A tryptophan on a loop marks one end of a binding site lined with tyrosines and flanked by a helix. The site belongs to the target, a DUF1684 domain-containing protein from an Anaerolineae bacterium.

Target sequence: MDTQRLIYLRAQKDKFFKENENSPLTEAQKAHFTGLSYYVPQPGWDLIVEVTPFEKKDNVQIQHTKGDARWFMRYAEFTFDVHGTQGRLTIYRAANYFFLPFVDANAGTETYSAGRYLEPEQLADNRFHVDFNQAYNPYCAYGDNWNCPITPAENRLTVAIPAGEMLPTGDWVG

The starting minibinder, 63 residues long: DEEEEWIKENLKLDEKELKKYEEDEDLRFIFRHFMAHLRSSGLDDESIVKVLKSMMEQSVEDE

Structure prediction before any mutation:
């Protein structure tokens, strides 16, 4: 895990949220914005996983918060261990990127209630770089005017992933 | 890869910008992450390009 690169990313996101016209924050939120909330970087959550591609790569519709649905391919699944309990996630594929929406066991307490996202990087055949320290909240965590993928039931976990972005806190949160 | 080529083609980087982009691994990492976040939030390609161009311009000025 490159901790300095991760910290640089987080600083650039804070700058974007506070200053950029395309920020998900209102001007009132920007005025009081003190930064996004994150778990301390966790090398143990920077994973290279061997995935099992599905034999039948079904195209499925992922529902979105504004009521529409968009097509993704169920590409592969992988498992990981959390203190003796197994987690399992499906990686989806869009036209030119991979998408990993997930809801962990801390949703609604430490992490955003609707879950978080990653775009994992495909490496060699059947391996992916899945760094949960890069997990991010959908813009829907900050306001009501966004159209966000709704995490499919199969990616709702019974295990916690204490890495990446946390539930936003502070007076600027709406 | 396809996302790197898309970025280079759509941002229409000048020679200085392209050199910085190709040589700075942290910048490429940031751009791919922002592209992912903006895309998953429903922004169209034109809006994504606008954001990334403004970030590139700021990065060059900060040198």
């Amino acid at each position: 895990m490159d901790t300095q690169r991760l910290i640089y990313l987080r600083a650039q996101k804070d700058k974007f949220f506070k200053e950029n016209e395309n920020s998900p924050l209102t001007e009132a939120q920007k005025a009081h914005f003190t930064g996004l909330s994150y778990y301390v970087p966790q090398p143990g959550w920077d994973l290279i996983v061997e995935v099992t591609p599905f034999e039948k790569k079904d195209n499925v519709q992922i529902q979105h918060t504004k009521g529409d649905a968009r097509w993704f391919m169920r590409y592969a699944e992988f498992t990981f261990d959390v203190h003796g309990t197994q987690g399992r996630l499906t990686i989806y594929r869009a036209a030119n990127y991979f998408f990993l929406p997930f809801v962990d066991a801390n949703a609604g307490t430490e992490t955003y209630s609707a879950g978080r996202y990653l775009e994992p990087e495909q490496l060699a055949d059947n391996r992916f770089h899945v760094d949960f320290n890069q997990a991010y909240n959908p813009y829907c965590a900050y306001g009501d005017n966004w159209n966000c993928p709704i995490t499919p039931a199969e990616n709702r976990l019974t295990v916690a992933i204490p890495a990446g972005e946390m539930l936003p806190t502070g007076d600027w949160v709406g | 890869d396809e996302e790197e080529e898309w970025i280079k083609e759509n941002l229409k980087l000048d020679e200085k910008e392209l050199k910085k982009y190709e040589e700075d691994e942290d910048l490429r990492f940031i751009f791919r992450h922002f592209m992912a976040h903006l895309r998953s939030s429903g922004l169209d390609d034109e809006s994504i390009v606008k954001v990334l161009k403004s970030m590139m311009e700021q990065s060059v000025e900060d040198e």

All structures and binding outcomes here are computed, and none has been checked by experiment. Each mutant carries swaps in the binder and is compared with the template, the best design so far, which stays unless a mutant beats it.

The binder's Ile30, on its third helix, rests against the target's Tyr8, Leu9 and Gln12. Is the I30F mutant worse at binding than the template? Yes, it is predicted to be worse. The ring keeps those partners, but binder His33 loses target Lys13, so in this setting the added bulk may unsettle its neighbors.

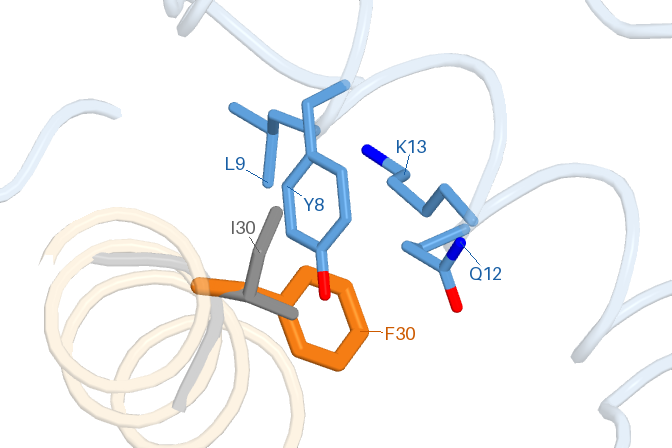
I30F beside target Tyr8, Leu9, Gln12 and Lys13, with the old side chain gray, the new one orange and target residues blue. These views use one predicted model apiece and draw its polar contacts as dashes; only those that persist from model to model count as bonds in the text.

Binder Glu25 forms a salt bridge with target Arg5. Hypothetically, would E25Q make binding worse or better? Neither, as modelled. Glutamine hydrogen-bonds to the same arginine, which suggests that a neutral polar partner is enough.

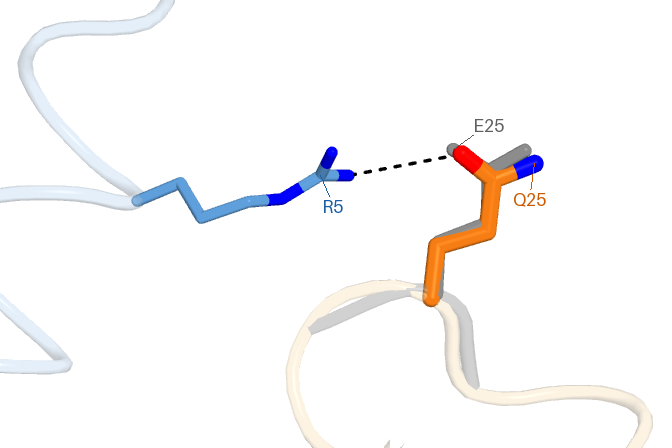
E25Q with target Arg5.

Binder Arg39 lies against the target's Tyr97 and pairs with its Glu119. May I ask whether R39V is bad news for binding? Yes, the prediction is bad news. Valine still touches Tyr97 but cannot form the salt bridge, a likely cost. Binder His33 and His37 also lose their hydrogen bonds to target Lys13.

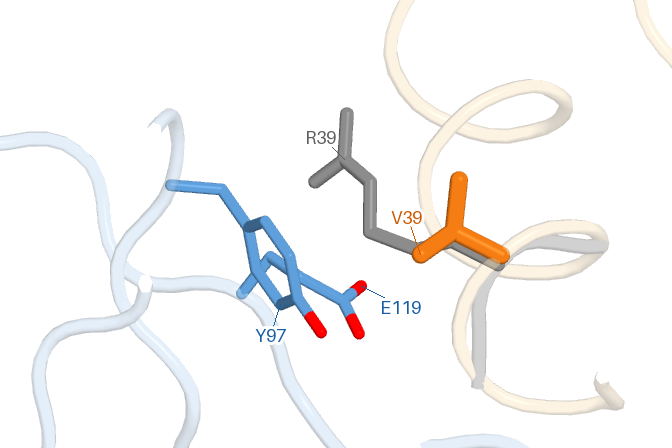
R39V with target Tyr97 and Glu119.

Binder His37 touches the target's Tyr136 and Tyr139 and hydrogen-bonds to its Lys13 and Asn137 backbone. Can H37V out-bind the template? Yes, it is predicted to, and it becomes the template. Valine gives up the hydrogen bonds but keeps both tyrosines, where a compact hydrophobic group may fit better. Binder Ser41, Met55 and Asp62 gain contacts with target Asn147, Phe16 and Lys15, respectively.

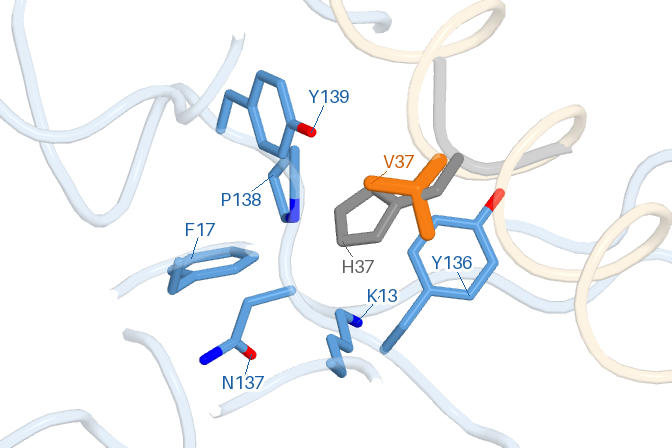
H37V among target Lys13, Tyr136, Asn137 and Tyr139.

Binder Phe29 meets the target's Arg5, Leu9 and Gln134, Phe34 meets its Lys13 and Phe16, and Asp62 pairs with its Lys15. Binder Arg32 has no lasting contact. So, F29W+R32P+F34Q+D62E: good idea or bad? Bad idea; predicted binding drops. Trp29 keeps only Gln134, Gln34 trades its packing for a hydrogen bond to target Tyr139, and Glu62 keeps the salt bridge. Lost hydrophobic contact or a proline straining the helix could be responsible, but neither is tested alone.

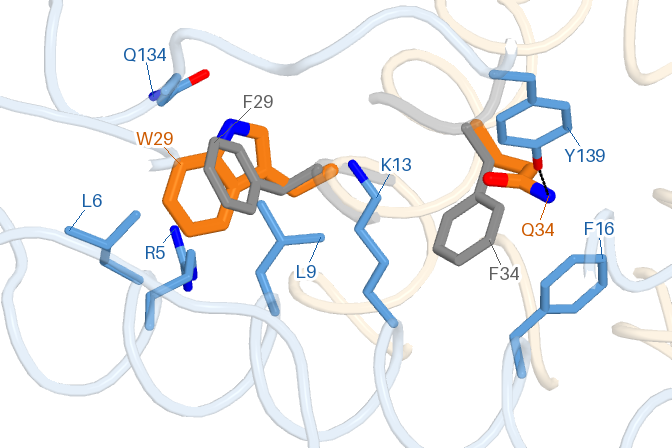
F29W and F34Q near target Arg5, Leu9, Lys13, Phe16, Gln134 and Tyr139.

Binder Glu3, on the first helix, sits near another negative charge, target Glu119. True or false: E3T weakens binding? False, predicted binding strengthens, and the template now carries H37V+E3T. Threonine only grazes target Asn96 and Tyr97, so relief of repulsion is the likely reason. Binder Glu2 also gains a salt bridge to target Arg93.

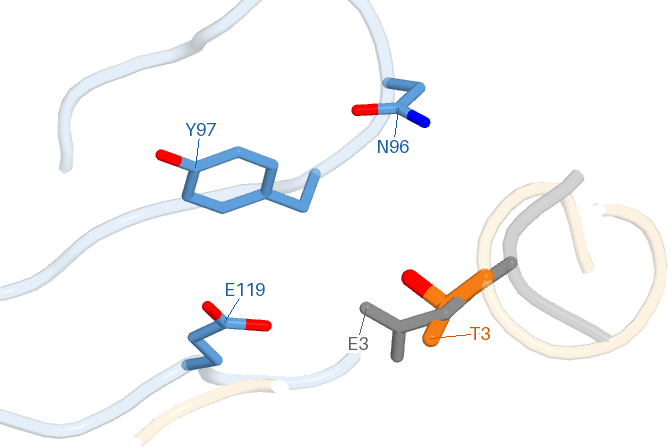
E3T with target Asn96, Tyr97 and Glu119.

Binder Ala36 nestles against target Glu119 and Tyr136, and its backbone hydrogen-bonds to that tyrosine. Is A36L a poorer binder than the template? Yes, far poorer in the prediction. Leucine keeps the hydrogen bond but shifts its packing from Tyr136 to target Tyr97, and binder Arg39 loses its salt bridge to Glu119. The space seems too tight for it.

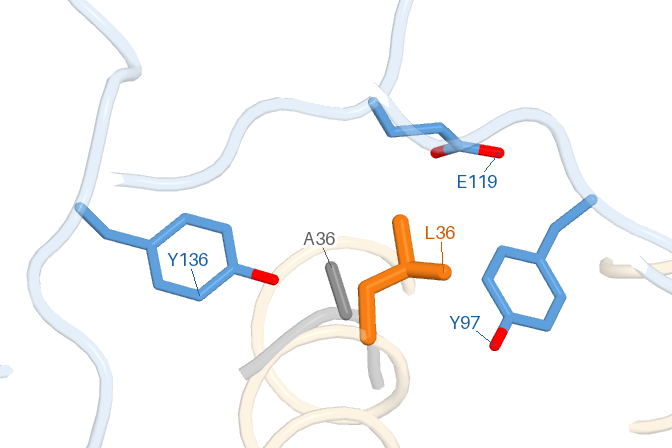
A36L with target Tyr97, Glu119 and Tyr136.

Binder Glu2 pairs with the target's Arg93 and touches its Asn96. Would E2M make binding worse or better? Neither is expected. Methionine keeps only Asn96, so this salt bridge appears to contribute little.

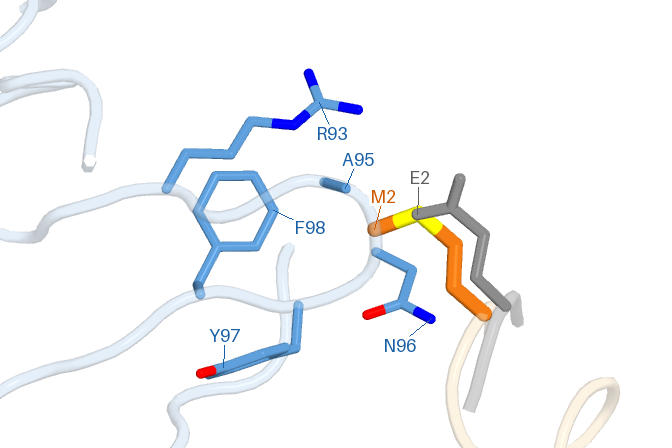
E2M near target Arg93 and Asn96.

Binder Ile30 still lies along target Tyr8, Leu9 and Gln12. Is I30M, if I may ask, bad news for binding? No, the computed result is neither good nor bad. Methionine lets go of Tyr8 but holds the other two, and its flexible hydrophobic chain seems an adequate substitute.

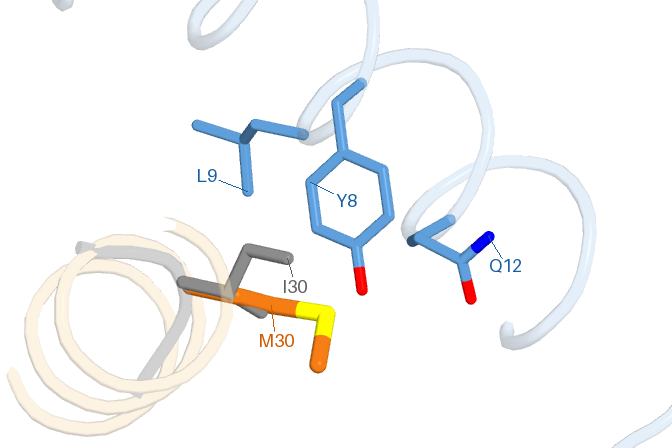
I30M with target Tyr8, Leu9 and Gln12.

Binder Arg39 retains its contact with target Tyr97 and its bridge to Glu119. Can R39W out-bind the template? No, it is predicted to fall far short. Tryptophan touches target Asn96 and Tyr97, but the bridge is gone and binder His33 loses target Lys13. Its bulky rings may add crowding to the loss of charge.

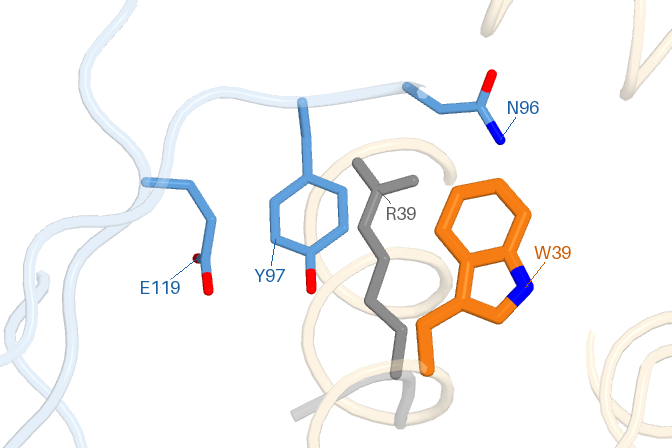
R39W with target Asn96, Tyr97 and Glu119.

Back at binder Ala36, tucked against target Glu119 and Tyr136, is A36V a good idea or a bad one? A bad one; modelled binding drops, though less than with leucine. Valine touches target Tyr97 and Glu119 but loses Tyr136, backbone hydrogen bond included. Even modest branching seems too much here.

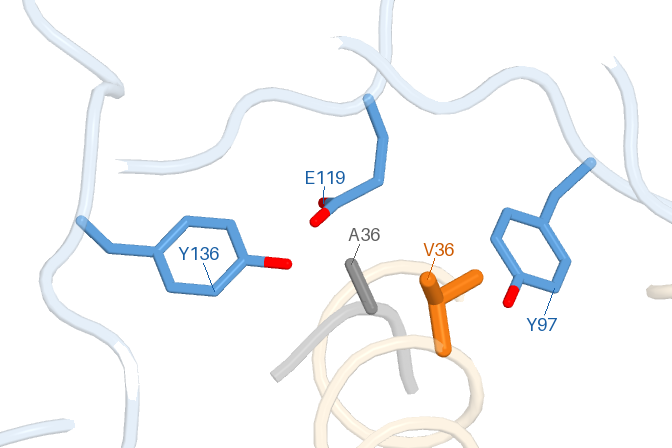
A36V with target Tyr97, Glu119 and Tyr136.

Binder Lys50, on the fourth helix, only brushes target Glu21 and Asn22. True or false: K50L makes a weaker binder? False; predicted binding barely shifts. Leucine just skims Asn22, so there is probably little to win or lose with such slight contact.

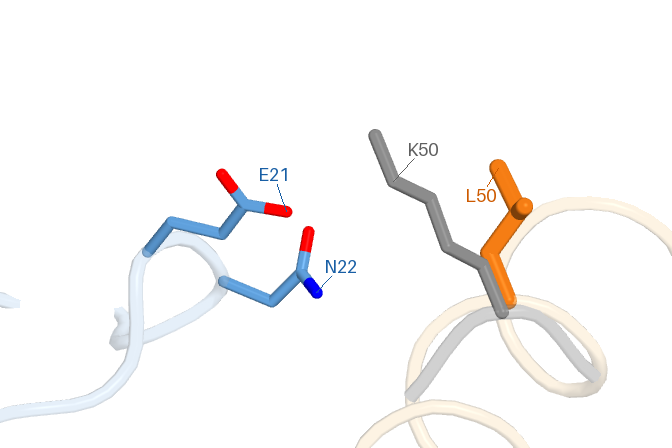
K50L with target Glu21 and Asn22.

R39E reverses the charge of binder Arg39, the partner of target Tyr97 and Glu119. Is this mutant worse at binding than the template? Yes, by the prediction it is. Glutamate keeps Tyr97 but cannot pair with Glu119, and binder His33 again loses target Lys13. Valine, tryptophan and glutamate all keep the tyrosine, which points to arginine's positive charge as what they lack.

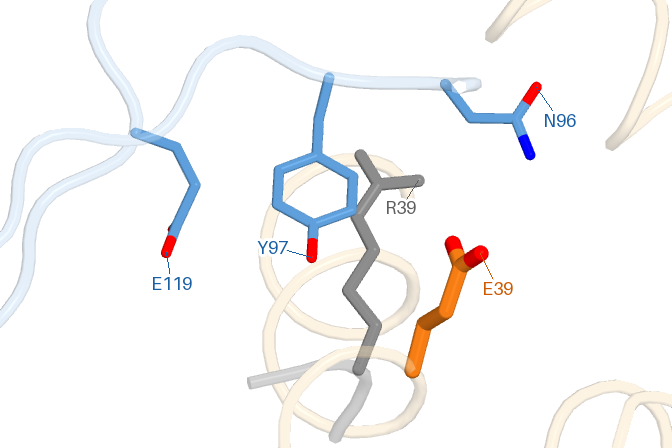
R39E with target Asn96, Tyr97 and Glu119.

Binder Glu25 pairs with target Arg5, Val37 touches target Tyr136 and Tyr139, and Ser40 touches target Tyr117 and hydrogen-bonds to Tyr136. Binder Tyr21 has no persistent partner. Would Y21L+E25K+V37P+S40H make binding worse or better? Worse, as computed. Pro37 keeps both tyrosines, and His40 adds contacts that include hydrogen bonds to target Tyr97 and Glu119, but Lys25 hardly reaches Arg5. Like charges, a helical proline or a crowded histidine could each be the cause; extra contacts do not ensure a better design.

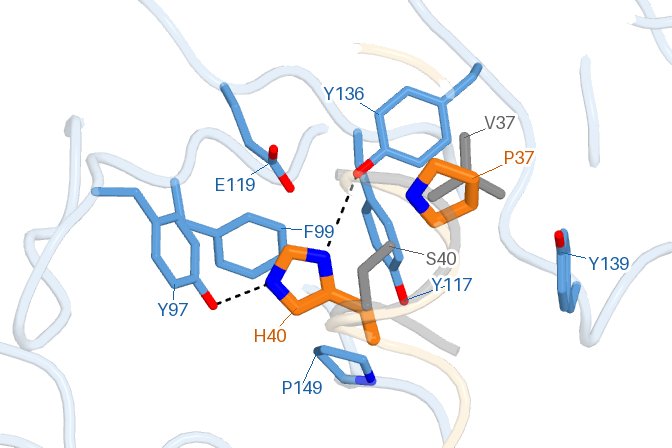
S40H and V37P among target Tyr97, Phe99, Tyr117, Glu119, Tyr136, Tyr139 and Pro149.

Binder Ser54 hydrogen-bonds to target Asn20. Might I ask whether S54G is bad news for binding? No, it is predicted to be neither good nor bad. Glycine makes no stable contact, and binder Ser41 and Gly42 lose their backbone hydrogen bonds to target Asn147. The contacts do not explain why these losses cost so little.

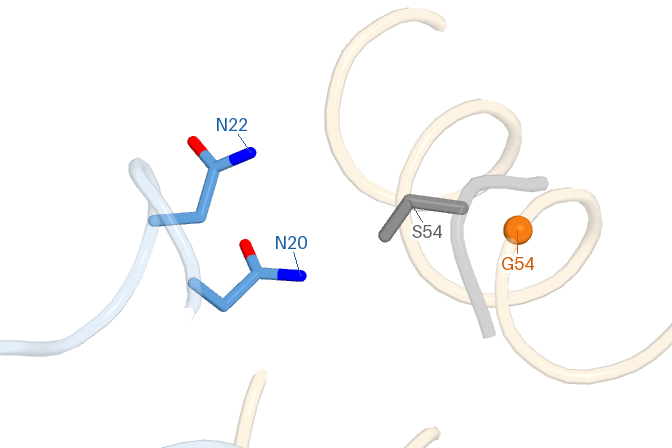
S54G with target Asn20 and Asn22.

Binder Ile30 touches target Tyr8, Leu9 and Gln12, Phe34 touches target Lys13 and Phe16, and Asp62 just reaches target Lys15. Binder Glu4 has no regular partner. Can E4D+I30F+F34M+D62E out-bind the template? Yes, it can in the prediction, and all four swaps are carried forward. Phe30 now meets Leu9, Gln12 and Lys13, Met34 keeps its predecessor's partners, and Glu62 forms a salt bridge with Lys15. I30F alone did worse on the starting design, so perhaps flexible Met34, one helical turn away, makes room for the ring. The template has also changed since then, and no single swap can take the credit.

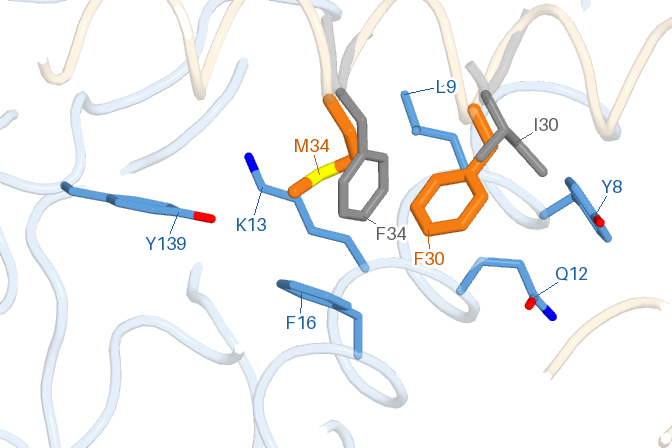
I30F and F34M among target Tyr8, Leu9, Gln12, Lys13, Phe16 and Tyr139.

Binder Glu25 pairs with target Arg5, and Phe30 covers target Leu9, Gln12 and Lys13. Binder Ala36 adjoins target Glu119, Ser40 adjoins target Tyr117 and Pro149, and both hydrogen-bond to target Tyr136. So, E25D+F30N+A36D+S40G: good idea or bad? Bad idea; predicted binding falls steeply. No reliable bound arrangement emerges, so new contacts cannot be read. Plausible causes include the lost ring, an acid beside Glu119 and a glycine loosening the helix.

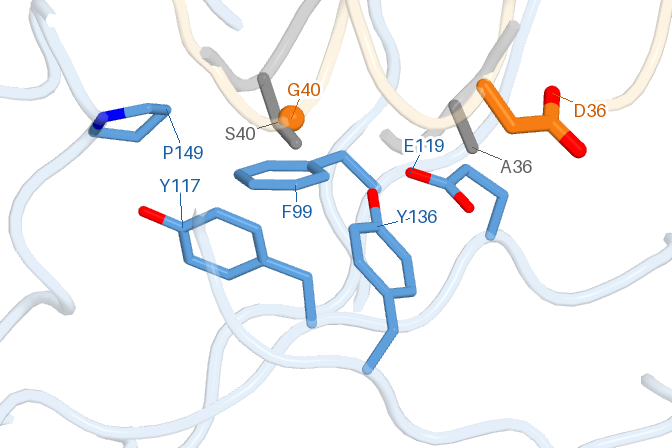
S40G and A36D with target Phe99, Tyr117, Glu119, Tyr136 and Pro149.

The best design overall carries E3T+E4D+I30F+F34M+H37V+D62E. It is predicted to bind far better than the start, with a confidently modelled interface.

Its sequence: DETDEWIKENLKLDEKELKKYEEDEDLRFFFRHMMAVLRSSGLDDESIVKVLKSMMEQSVEEE

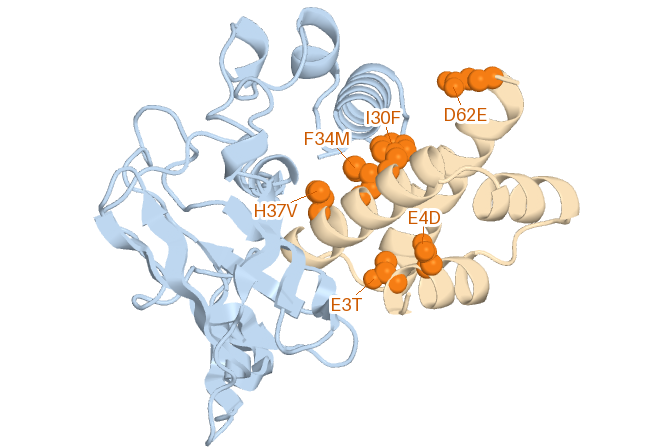
The final complex, with the target pale blue, the binder pale orange and side chains that differ from the start as orange spheres.

Against this target, the predictions favor a binder whose third helix carries most of the interface. Hydrophobic side chains at binder positions 29, 30 and 34 cover the target's helix from Leu9 to Phe16, with phenylalanine at 30 favored only in a combination that includes Met34. Around target Tyr136 and Tyr139, compact residues do best: alanine at 36, valine at 37 and serine at 40, although that serine is never swapped alone. Position 39 wants arginine for target Glu119, while position 3 does better without an acid near that same residue. Positions 2, 25, 50 and 54 tolerate the single swaps tried. The predictions argue against enlarging Ala36 or replacing Arg39 and, less certainly because the swaps come in groups, against prolines in the third helix or polar residues at 30 and 34.